# An Antibody Fv Against a Burkholderiales Antibiotic Biosynthesis Monooxygenase

Target, antibiotic biosynthesis monooxygenase from Burkholderiales: MIIEVTTLHIHPGQNQAFEAAITQAAQSFIAPFPGCLGYSIRRCIEERSQYVIEIRWKTLEDHMEGFRKSKVFTAWRAAISEHFAQAPGTFHYECLEQYSA

Starting antibody Fv, heavy chain H: and light chain L:, each numbered sequentially: VH: QVQLLESGGKLVKPGGSLRLSCAASGFTYDLLGDIWIRQAPGKGLEWISYIFGSGRRKIYADSLMGRFTISRDNAKNSLYLQMNSLRTEDTAVYYCARLSVALLELKWSVDLELHWGQGTLVTVSS VL: DIVMTQSPLSLPVTPGEPASISCRSSQSFDDDWHPNDLEWYLQKPGQSPQLLIYLVSNRESGVPDRFSGSGSGTDFTLKISRVEAEDAGVYYCMQEVNHRYTFGGGTKVEIK

Predicted structure:
């Protein structure tokens, strides 16, 4: 399991529209995509124009060779990119430890 | 089934104005963008404008010099092109197109493509 | 805006023979968020353009396997392994970058 962490920076004043768009787009394009194990969308408390989407992928290849090279990625980008103030930043993580209280 | 239908094309004198309409139906996801493209008689395809799914942000080909305005009415599922200061070189078939998504029954997959209308003819002549 | 240059402008072909159409982009685009999405379209007489190839080399559903796309960087090619009468029309390459769409000048394929 690999975790994609994508940081999004949104134009000021577009938060509500962006939150509606990314929620609908994630349900349509991320949730059903092969290899997606789940996702979460988070709004930064300190910087209100900054968001993170975290996507759990079965493998790195499911994201980079599957999703990123599909028509679904084109639809995903088209649905949300209107709101971007800058290019998104993406990194992938392996889980070393997970604790739940 | 998805459909785009352009209307409003007619004969207009140079310097005139014209508004084209594009009615969309059958699309299951409408947050994606729309475009206008034209084709002069015997010539190639020329992109005119893009509008984002919200209708708020718009992009134009540099060659149009602010003479054309794209707009979208999401409540009516319609796309518009307002053309002002028309010139004879604006004579063309005008197409609307939409990036569409279809969810296939029995399989979770996305069929994404640019769907084109049938076109409407604008003639600019004195 | 980018410029897409197609060659040849006209391509007369005998049925059953191969055909090759070249498309060159004035700029190269391919990064993590904007993969190269060069497309090929066929416009048959009296019709709207129809998608043949997307993302450089992927055939659209229902497109015969005699059509193939290839290329990278700024240079792209559409090949038809054996041209059929129904393949007549004008072929366009198209590239989308930051929601701007640019078409090549077109290649008219005529069946002799």
């Amino acid at each position: 399991m690999i975790i994609e962490v994508t940081t999004l920076h949104i134009h000021p004043g577009q938060n509500q529209a962006f939150e509606a768009a990314i929620t609908q787009a994630a349900q349509s394009f991320i949730a059903p995509f092969p290899g997606c194990l789940g996702y979460s969308i988070r709004r930064c408390i300190e910087e209100r124009s900054q968001y993170v989407i975290e996507i759990r992928w079965k493998t790195l290849e499911d994201h980079m060779e599957g999703f990123r090279k599909s028509k679904v990625f084109t639809a995903w980008r088209a649905a949300i990119s209107e709101h971007f103030a800058q290019a998104p930043g993406t990194f992938h993580y392996e889980c070393l430890e997970q604790y739940s209280a | 089934q998805v459909q785009l239908l352009e209307s409003g094309g007619k004969l207009v004198k140079p310097g005139g104005s014209l508004r084209l309409s594009c009615a969309a139906s059958g699309f299951t996801y409408d947050l994606l963008g729309d475009i206008w493209i034209r084709q002069a008689p015997g010539k190639g395809l020329e992109w005119i404008s893009y509008i984002f799914g919200s209708g708020r942000r718009k992009i134009y080909a540099d060659s149009l010099m602010g003479r054309f305005t794209i707009s979208r009415d999401n409540a009516k599922n319609s796309l518009y092109l307002q053309m002002n200061s028309l010139r004879t070189e604006d004579t063309a078939v005008y197409y609307c197109a939409r990036l569409s998504v279809a969810l296939l029954e029995l399989k979770w997959s996305v069929d994404l493509e640019l769907h084109w209308g049938q076109g409407t003819l604008v003639t600019v002549s004195s | 805006d980018i410029v897409m240059t197609q060659s040849p402008l006209s391509l007369p072909v005998t049925p059953g023979e191969p055909a090759s159409i070249s498309c060159r982009s004035s700029q190269s685009f391919d990064d993590d968020w904007h993969p190269n999405d060069l497309e090929w379209y066929l416009q048959k007489p009296g019709q709207s353009p129809q998608l043949l190839i997307y993302l450089v080399s992927n055939r659209e559903s229902g497109v015969p396997d005699r059509f193939s796309g290839s290329g990278s960087g700024t240079d792209f090619t559409l090949k038809i392994s054996r041209v059929e009468a129904e393949d007549a029309g004008v072929y366009y390459c198209m590239q989308e970058v930051n929601h701007r769409y640019t078409f090549g000048g077109g290649t008219k394929v005529e069946i002799k």

Both the structures and the binding outcomes here come from computational prediction; nothing has been measured.

## 1. D to L at position L:32

The predicted consequence of D to L at position L:32, in CDR-L1, is stronger binding, and the mutation enters the baseline. In the starting design, D32 meets the target only through a backbone hydrogen bond to R68. The new leucine packs against target M64 and T90, while neighboring L:D31 takes up a backbone hydrogen bond to R68. A likely reason is that a greasy side chain suits M64 better than a charged one.

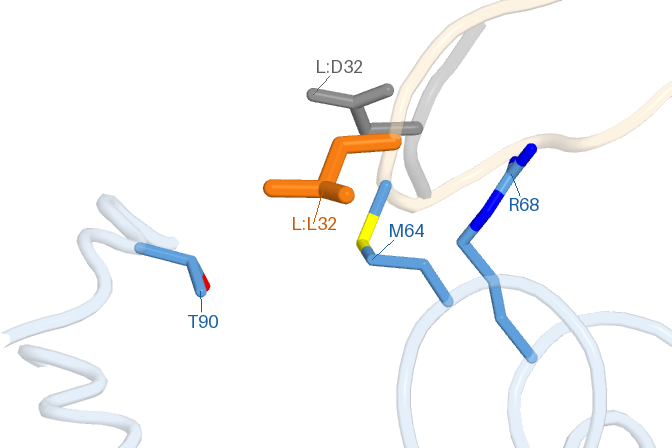
D to L at position L:32, with the old side chain in gray, the new one in orange and target residues M64, R68 and T90 in blue. The close-ups each come from a single predicted structure, whose polar contacts are dashed; the text counts only contacts that most of the models share.

## 2. W to D at position L:33

With W to D at position L:33, also in CDR-L1, the association with the target is predicted to deteriorate badly, so the baseline stands. W33 packs against target T6, F73, W76, R77, F84 and P88, and adds hydrogen bonds to R77 (through its backbone) and T90. The aspartate has no reliably predicted placement. Presumably a small, charged side chain cannot replace a large aromatic one among so many nonpolar neighbors.

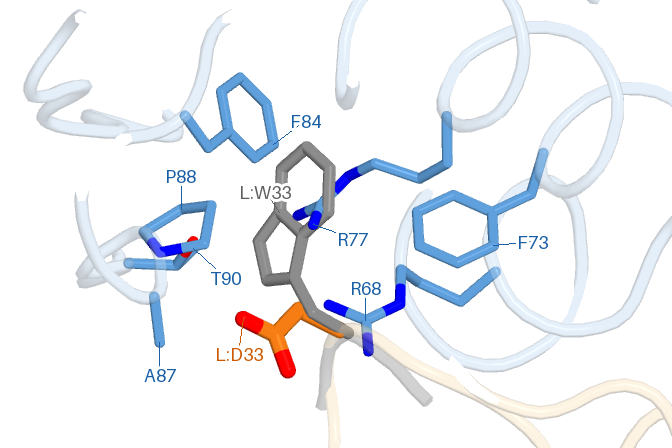
W to D at position L:33, shown with target residues R68, F73, R77, F84, A87, P88 and T90.

## 3. F to L at position H:52

With F to L at position H:52, in CDR-H2, the binder is expected to bind far less tightly, and the mutation is dropped. F52 lies against target E82 in the baseline. The model does not place the leucine with any confidence, so its new contacts cannot be read. The loss of the broad aromatic ring is a plausible cause, though the contacts alone cannot confirm it.

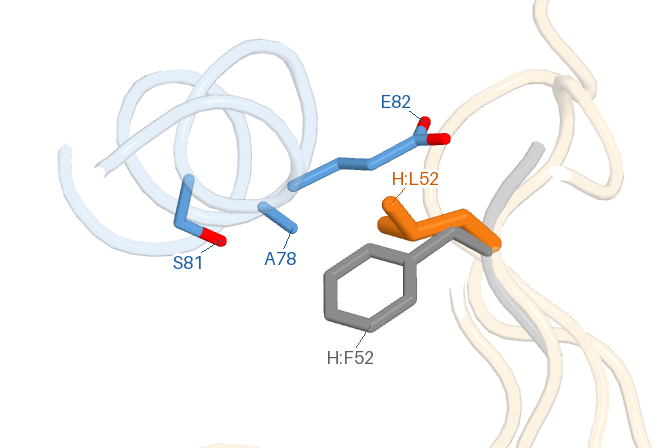
F to L at position H:52, laid onto the earlier design's pose, with target residues A78, S81 and E82.

## 4. Y to G at position H:29 and D to S at position L:31

What is modeled in this case is a pair, Y to G at position H:29 in CDR-H1 and D to S at position L:31 in CDR-L1, and together they appear to enhance binding by a large margin. Both join the baseline. H:Y29 had packed against target Q24 and F29; glycine, with no side chain, makes no lasting contact. L:S31 keeps the backbone hydrogen bond to R68 that D31 made.

Around them, L:L32 gains its own backbone hydrogen bond to R68 and reaches H92, and the side chain of L:N58 bonds to the backbone of K69. Against that, H:D111 loses its salt bridge with K71, and L:W33 loses F73 and its backbone bond to R77. This mixed balance does not explain so large a gain, and the two mutations cannot be credited separately.

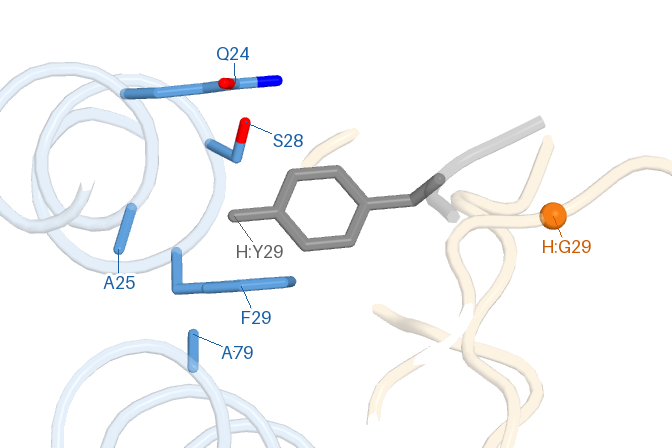
Y to G at position H:29, shown with target residues Q24, A25, S28, F29 and A79.

## 5. W to F at position L:33

Entry: W to F at position L:33, predicted to be no real change from the baseline, which therefore stays as it was. The phenylalanine keeps the tryptophan's packing against target T6, W76, R77, F84 and P88, giving up only I80. L:E96 also forms a salt bridge with R77. The inference is that this pocket accepts either aromatic side chain, even though phenylalanine is smaller.

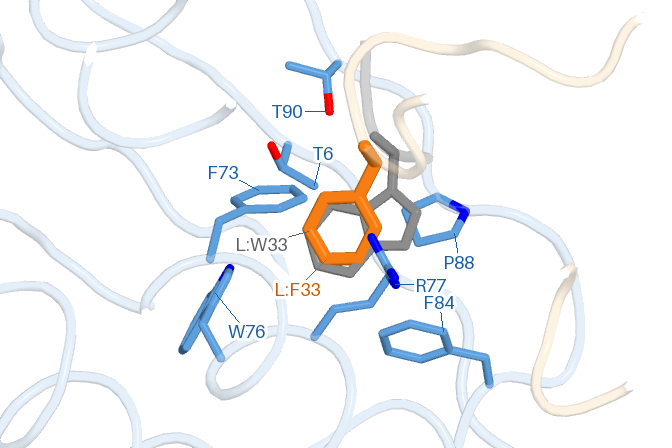
W to F at position L:33, shown with target residues T6, F73, W76, R77, F84, P88 and T90.

## 6. K to G at position H:107

The predicted consequence of K to G at position H:107, in CDR-H3, is essentially preserved binding, and the baseline is kept. The lysine makes only marginal contact with target S28 and P32, and so does the glycine. Next to it, H:W108 now packs against P32. The lysine side chain probably contributes little here, so there is little to lose by removing it.

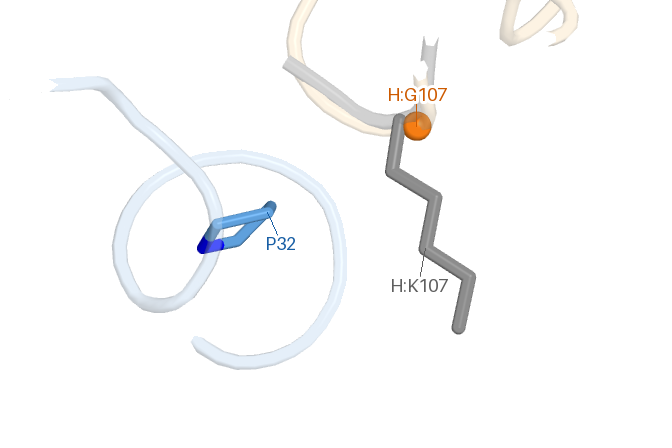
K to G at position H:107, shown with target residue P32.

## 7. W to M at position L:33

With W to M at position L:33, the association with the target is predicted to deteriorate, and the mutation is not carried forward. Methionine packs against target F73, W76 and P88, but no longer against T6, R77, I80 or F84. L:E96 gains a salt bridge with R77, which does not rescue the result. Methionine is nonpolar but has no ring, so the site seems to want aromaticity as well as greasiness.

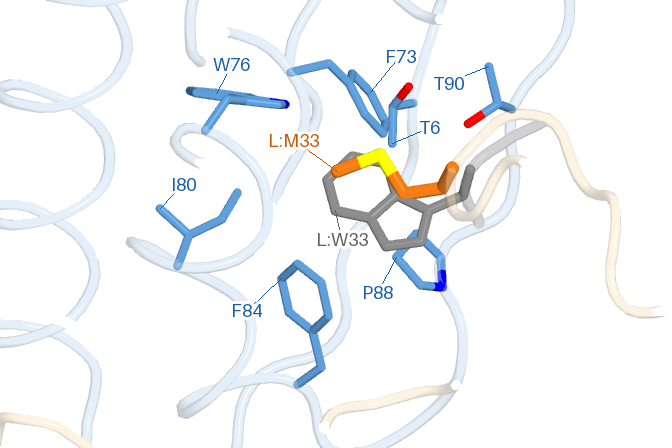
W to M at position L:33, shown with target residues T6, F73, W76, I80, F84, P88 and T90.

## 8. W to I at position H:108 and L to H at position L:32

With W to I at position H:108, in CDR-H3, and L to H at position L:32, the binder is expected to bind less tightly, and neither mutation is kept. H:W108 packs against target F33 and P34, whereas the isoleucine reaches only P32. L:H32 holds M64, T90 and the backbone hydrogen bond to R68, but loses H92. The smaller, ringless isoleucine may fill its site less well, yet the pair leaves the blame unassigned.

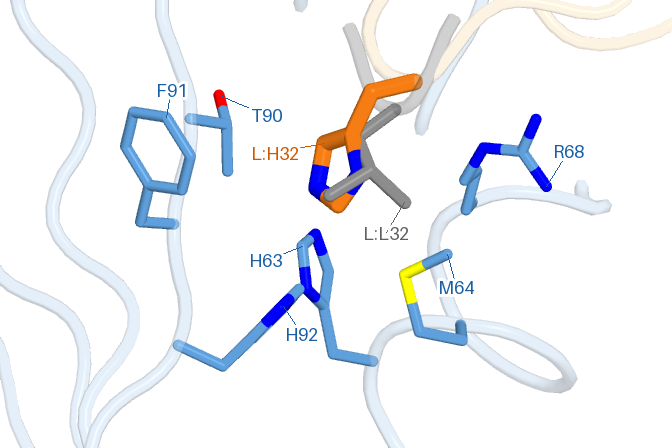
L to H at position L:32, shown with target residues H63, M64, R68, T90, F91 and H92.

## 9. L to F at positions H:99 and H:112

What is modeled in this case is a double mutation in CDR-H3, L to F at positions H:99 and H:112, and it appears to impair binding. The baseline is unchanged. H:L99 only grazes target A78, and its replacement makes no stable contact. H:L112 packs against K71 and T74 and makes a backbone hydrogen bond to K71; F112 shifts to T74, A75 and A78, and that bond disappears. The bulkier ring may disturb the loop, though the two mutations were not separated.

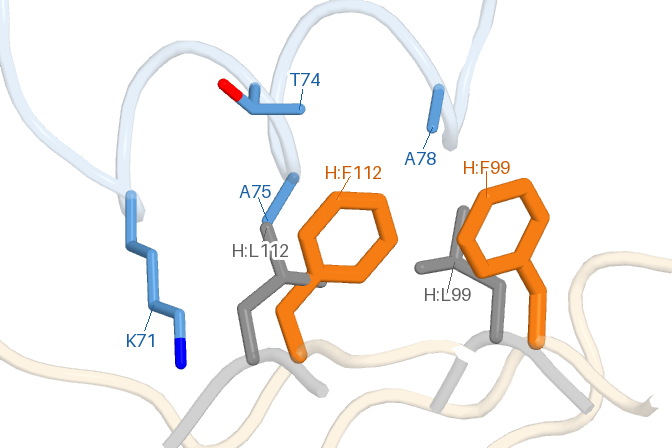
L to F at positions H:112 and H:99, shown with target residues K71, T74, A75 and A78.

## 10. H to Q at position L:34

Entry: H to Q at position L:34, in CDR-L1, predicted to be about level with the baseline, which is retained. The histidine both hydrogen-bonds to and packs against target R77; glutamine keeps the hydrogen bond but not the packing. Both side chains are polar, which may be why the exchange is tolerated. Contacts nearby are reshuffled, with some gained and some lost.

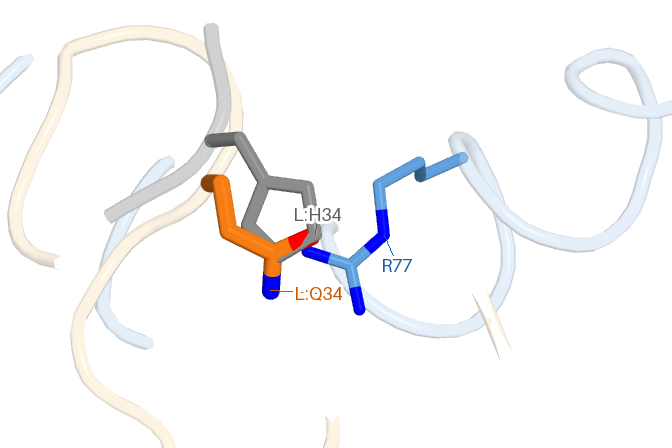
H to Q at position L:34, shown with target residue R77.

## 11. S to I at position H:54

The predicted consequence of S to I at position H:54, in CDR-H2, is weakened binding, so serine remains in the baseline. Its side chain hydrogen-bonds to target E82. Isoleucine only brushes E82 and H83, although H:R56 and H:R57 both pick up backbone hydrogen bonds to E82. A nonpolar side chain cannot make the serine's hydrogen bond, which probably matters beside a charged residue.

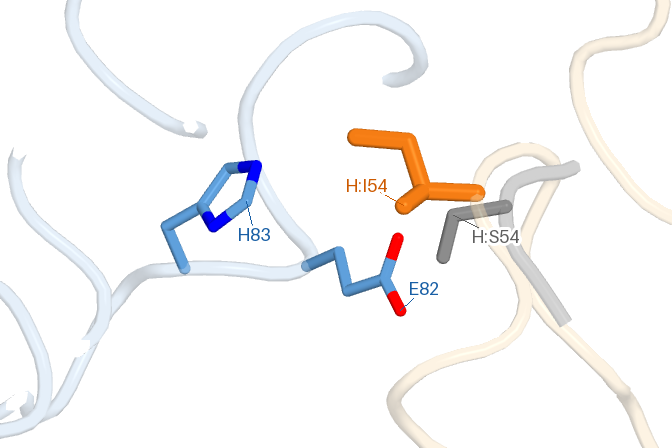
S to I at position H:54, shown with target residues E82 and H83.

## 12. H to F at position L:99

With H to F at position L:99, in CDR-L3, the association with the target is predicted to improve, and phenylalanine becomes part of the baseline. The histidine packs against target A78 and S81 and hydrogen-bonds to S81. Phenylalanine gives up S81 and packs against R77 and A78 instead. Meanwhile L:W33 regains F73, L:E96 forms a salt bridge with R77, and L:L32 loses H92. The nonpolar ring may suit A78 well enough to outweigh the lost hydrogen bond.

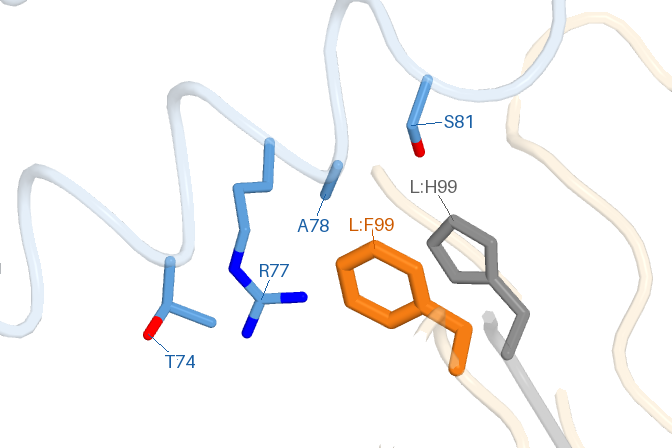
H to F at position L:99, shown with target residues T74, R77, A78 and S81.

## 13. L to M at position L:32

With L to M at position L:32, the binder is expected to bind less tightly, and leucine stays in the baseline. The listed contacts would not suggest this: methionine keeps target M64, T90 and the backbone hydrogen bond to R68, and adds H92. Methionine is the more flexible side chain, so holding it in place may cost more, but the contacts themselves do not show why it loses.

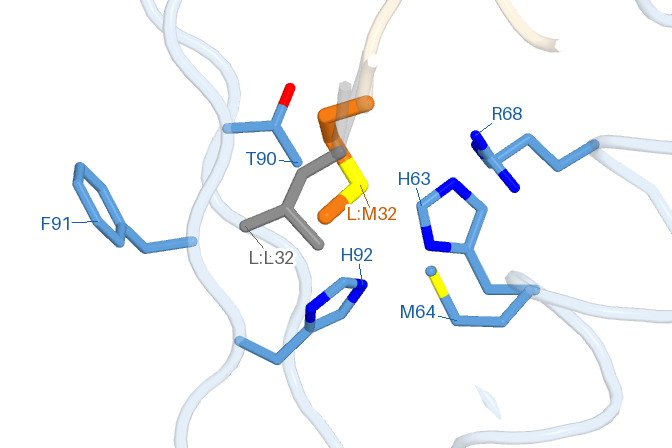
L to M at position L:32, shown with target residues H63, M64, R68, T90, F91 and H92.

## 14. Y to Q at position L:54

What is modeled in this case is Y to Q at position L:54, a framework residue, and it appears to impair binding severely. The baseline keeps its tyrosine. Both side chains pack against target K71, but with glutamine H:L112 loses its backbone hydrogen bond to K71 and L:L55 loses K69. The aromatic ring may be a better partner for the lysine than glutamine is.

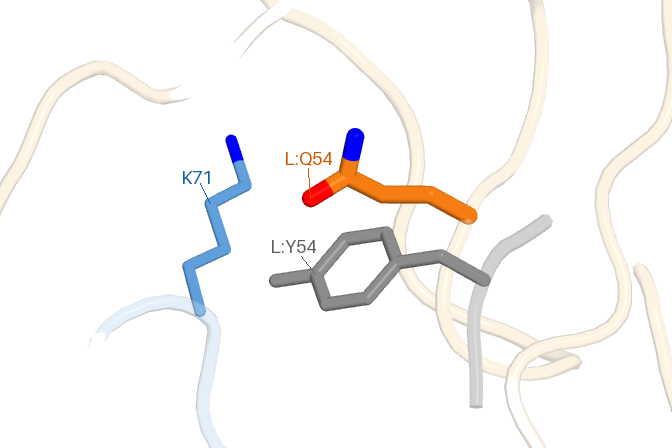
Y to Q at position L:54, shown with target residue K71.

## 15. R to Y at position H:57 and L to M at position L:32

Entry: R to Y at position H:57, in CDR-H2, with L to M at position L:32, predicted to be a regression from the baseline, which stands. H:R57 packs against target E82 and its side chain hydrogen-bonds to that residue's backbone; tyrosine keeps only the packing. L:M32 makes the same contacts as before. Since that mutation alone was already predicted to weaken binding, the effect of R to Y remains unknown.

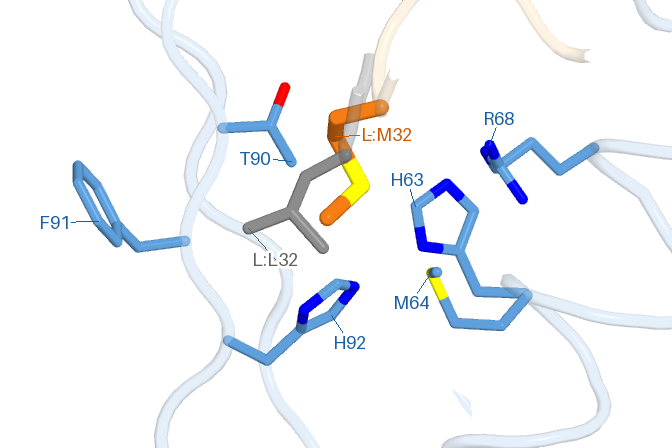
L to M at position L:32, shown with target residues H63, M64, R68, T90, F91 and H92.

## 16. P to T at position L:35 and Y to T at position L:54

The predicted consequence of P to T at position L:35, in CDR-L1, together with Y to T at position L:54, is greatly weakened binding, and both are rejected. Each threonine touches the same target residues as its predecessor: R68 and F73 at position 35, K71 at position 54. The losses lie elsewhere, in H:L112's backbone hydrogen bond to K71, L:W33's packing against F73 and L:D37's salt bridge with R77. Losing the tyrosine ring may again be costly, but the share due to each mutation is unclear.

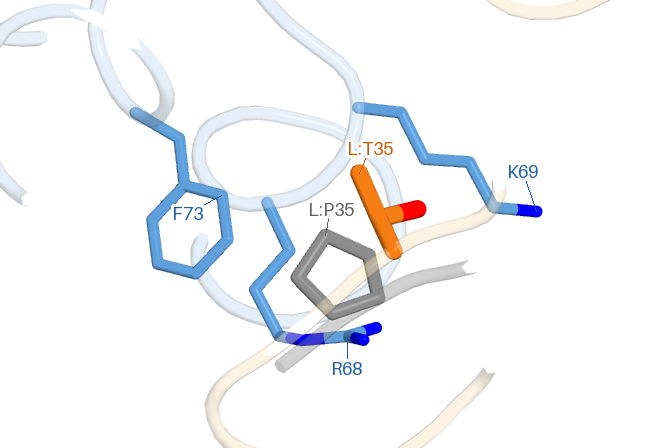
P to T at position L:35, shown with target residues R68, K69 and F73.

## 17. D to V at position L:30 and P to S at position L:35

With D to V at position L:30 and P to S at position L:35, both in CDR-L1, the association with the target is predicted to deteriorate sharply, and neither is adopted. L:D30 forms a salt bridge with target R68, while valine makes no lasting contact. L:S35 has only slight contact with R68 and F73, where proline packed. An uncharged valine cannot pair with arginine, a probable part of the loss, but the two mutations came together.

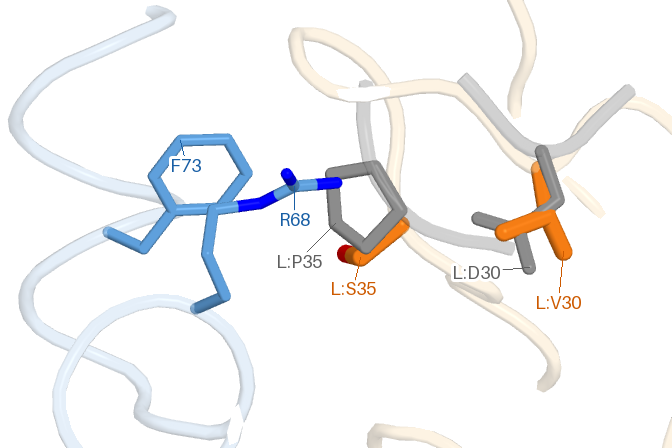
P to S at position L:35 and D to V at position L:30, shown with target residues R68 and F73.

## The final design

The best design is the baseline set in trial 12. It carries Y to G at H:29, D to S at L:31, D to L at L:32 and H to F at L:99, and is predicted to bind far better than the start.

Final antibody Fv: VH: QVQLLESGGKLVKPGGSLRLSCAASGFTGDLLGDIWIRQAPGKGLEWISYIFGSGRRKIYADSLMGRFTISRDNAKNSLYLQMNSLRTEDTAVYYCARLSVALLELKWSVDLELHWGQGTLVTVSS VL: DIVMTQSPLSLPVTPGEPASISCRSSQSFDSLWHPNDLEWYLQKPGQSPQLLIYLVSNRESGVPDRFSGSGSGTDFTLKISRVEAEDAGVYYCMQEVNFRYTFGGGTKVEIK

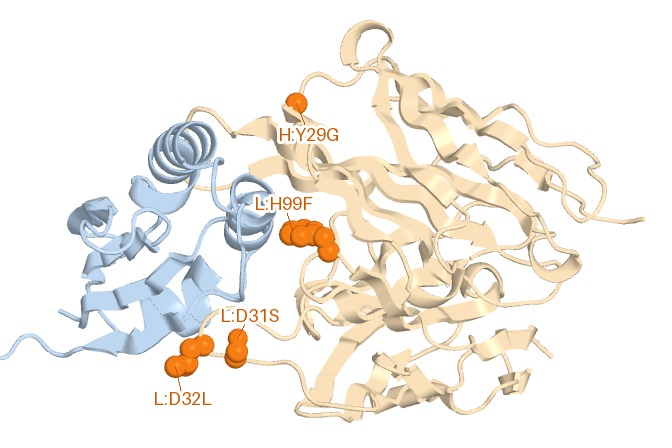
The whole final complex, with the target in pale blue, the binder in pale orange and the side chains that differ from the start as orange spheres.

## What this target wants from a binder

The predictions favor a light chain that puts a large aromatic side chain at L:33, among target F73, W76, F84 and P88. Tryptophan and phenylalanine score alike, methionine is worse and aspartate far worse. Next to it, L:32 favors leucine against M64 and T90 over aspartate or methionine; histidine was tried only in a losing pair. Phenylalanine is preferred to histidine at L:99, near A78, and tyrosine to glutamine at L:54, over K71.

Target R68, K71 and R77 are positively charged, and acidic residues at L:30, L:60, L:37 and L:96 pair with them in the final model. Keeping L:D30 and L:P35 is prudent, though their replacements failed only in combinations. The salt bridge from L:96 is no guarantee by itself, since it also appears in variants that did not improve.

On the heavy chain, the predictions favor phenylalanine at H:52 and a side chain that can hydrogen-bond to E82 at H:54, so leucine and isoleucine respectively are best avoided there. Leucine at H:99 and H:112 and tryptophan at H:108 are sensible to keep, with the doubt that paired mutations leave. H:107 tolerates glycine, L:34 tolerates glutamine, and the benefit of glycine at H:29 cannot be separated from that of serine at L:31.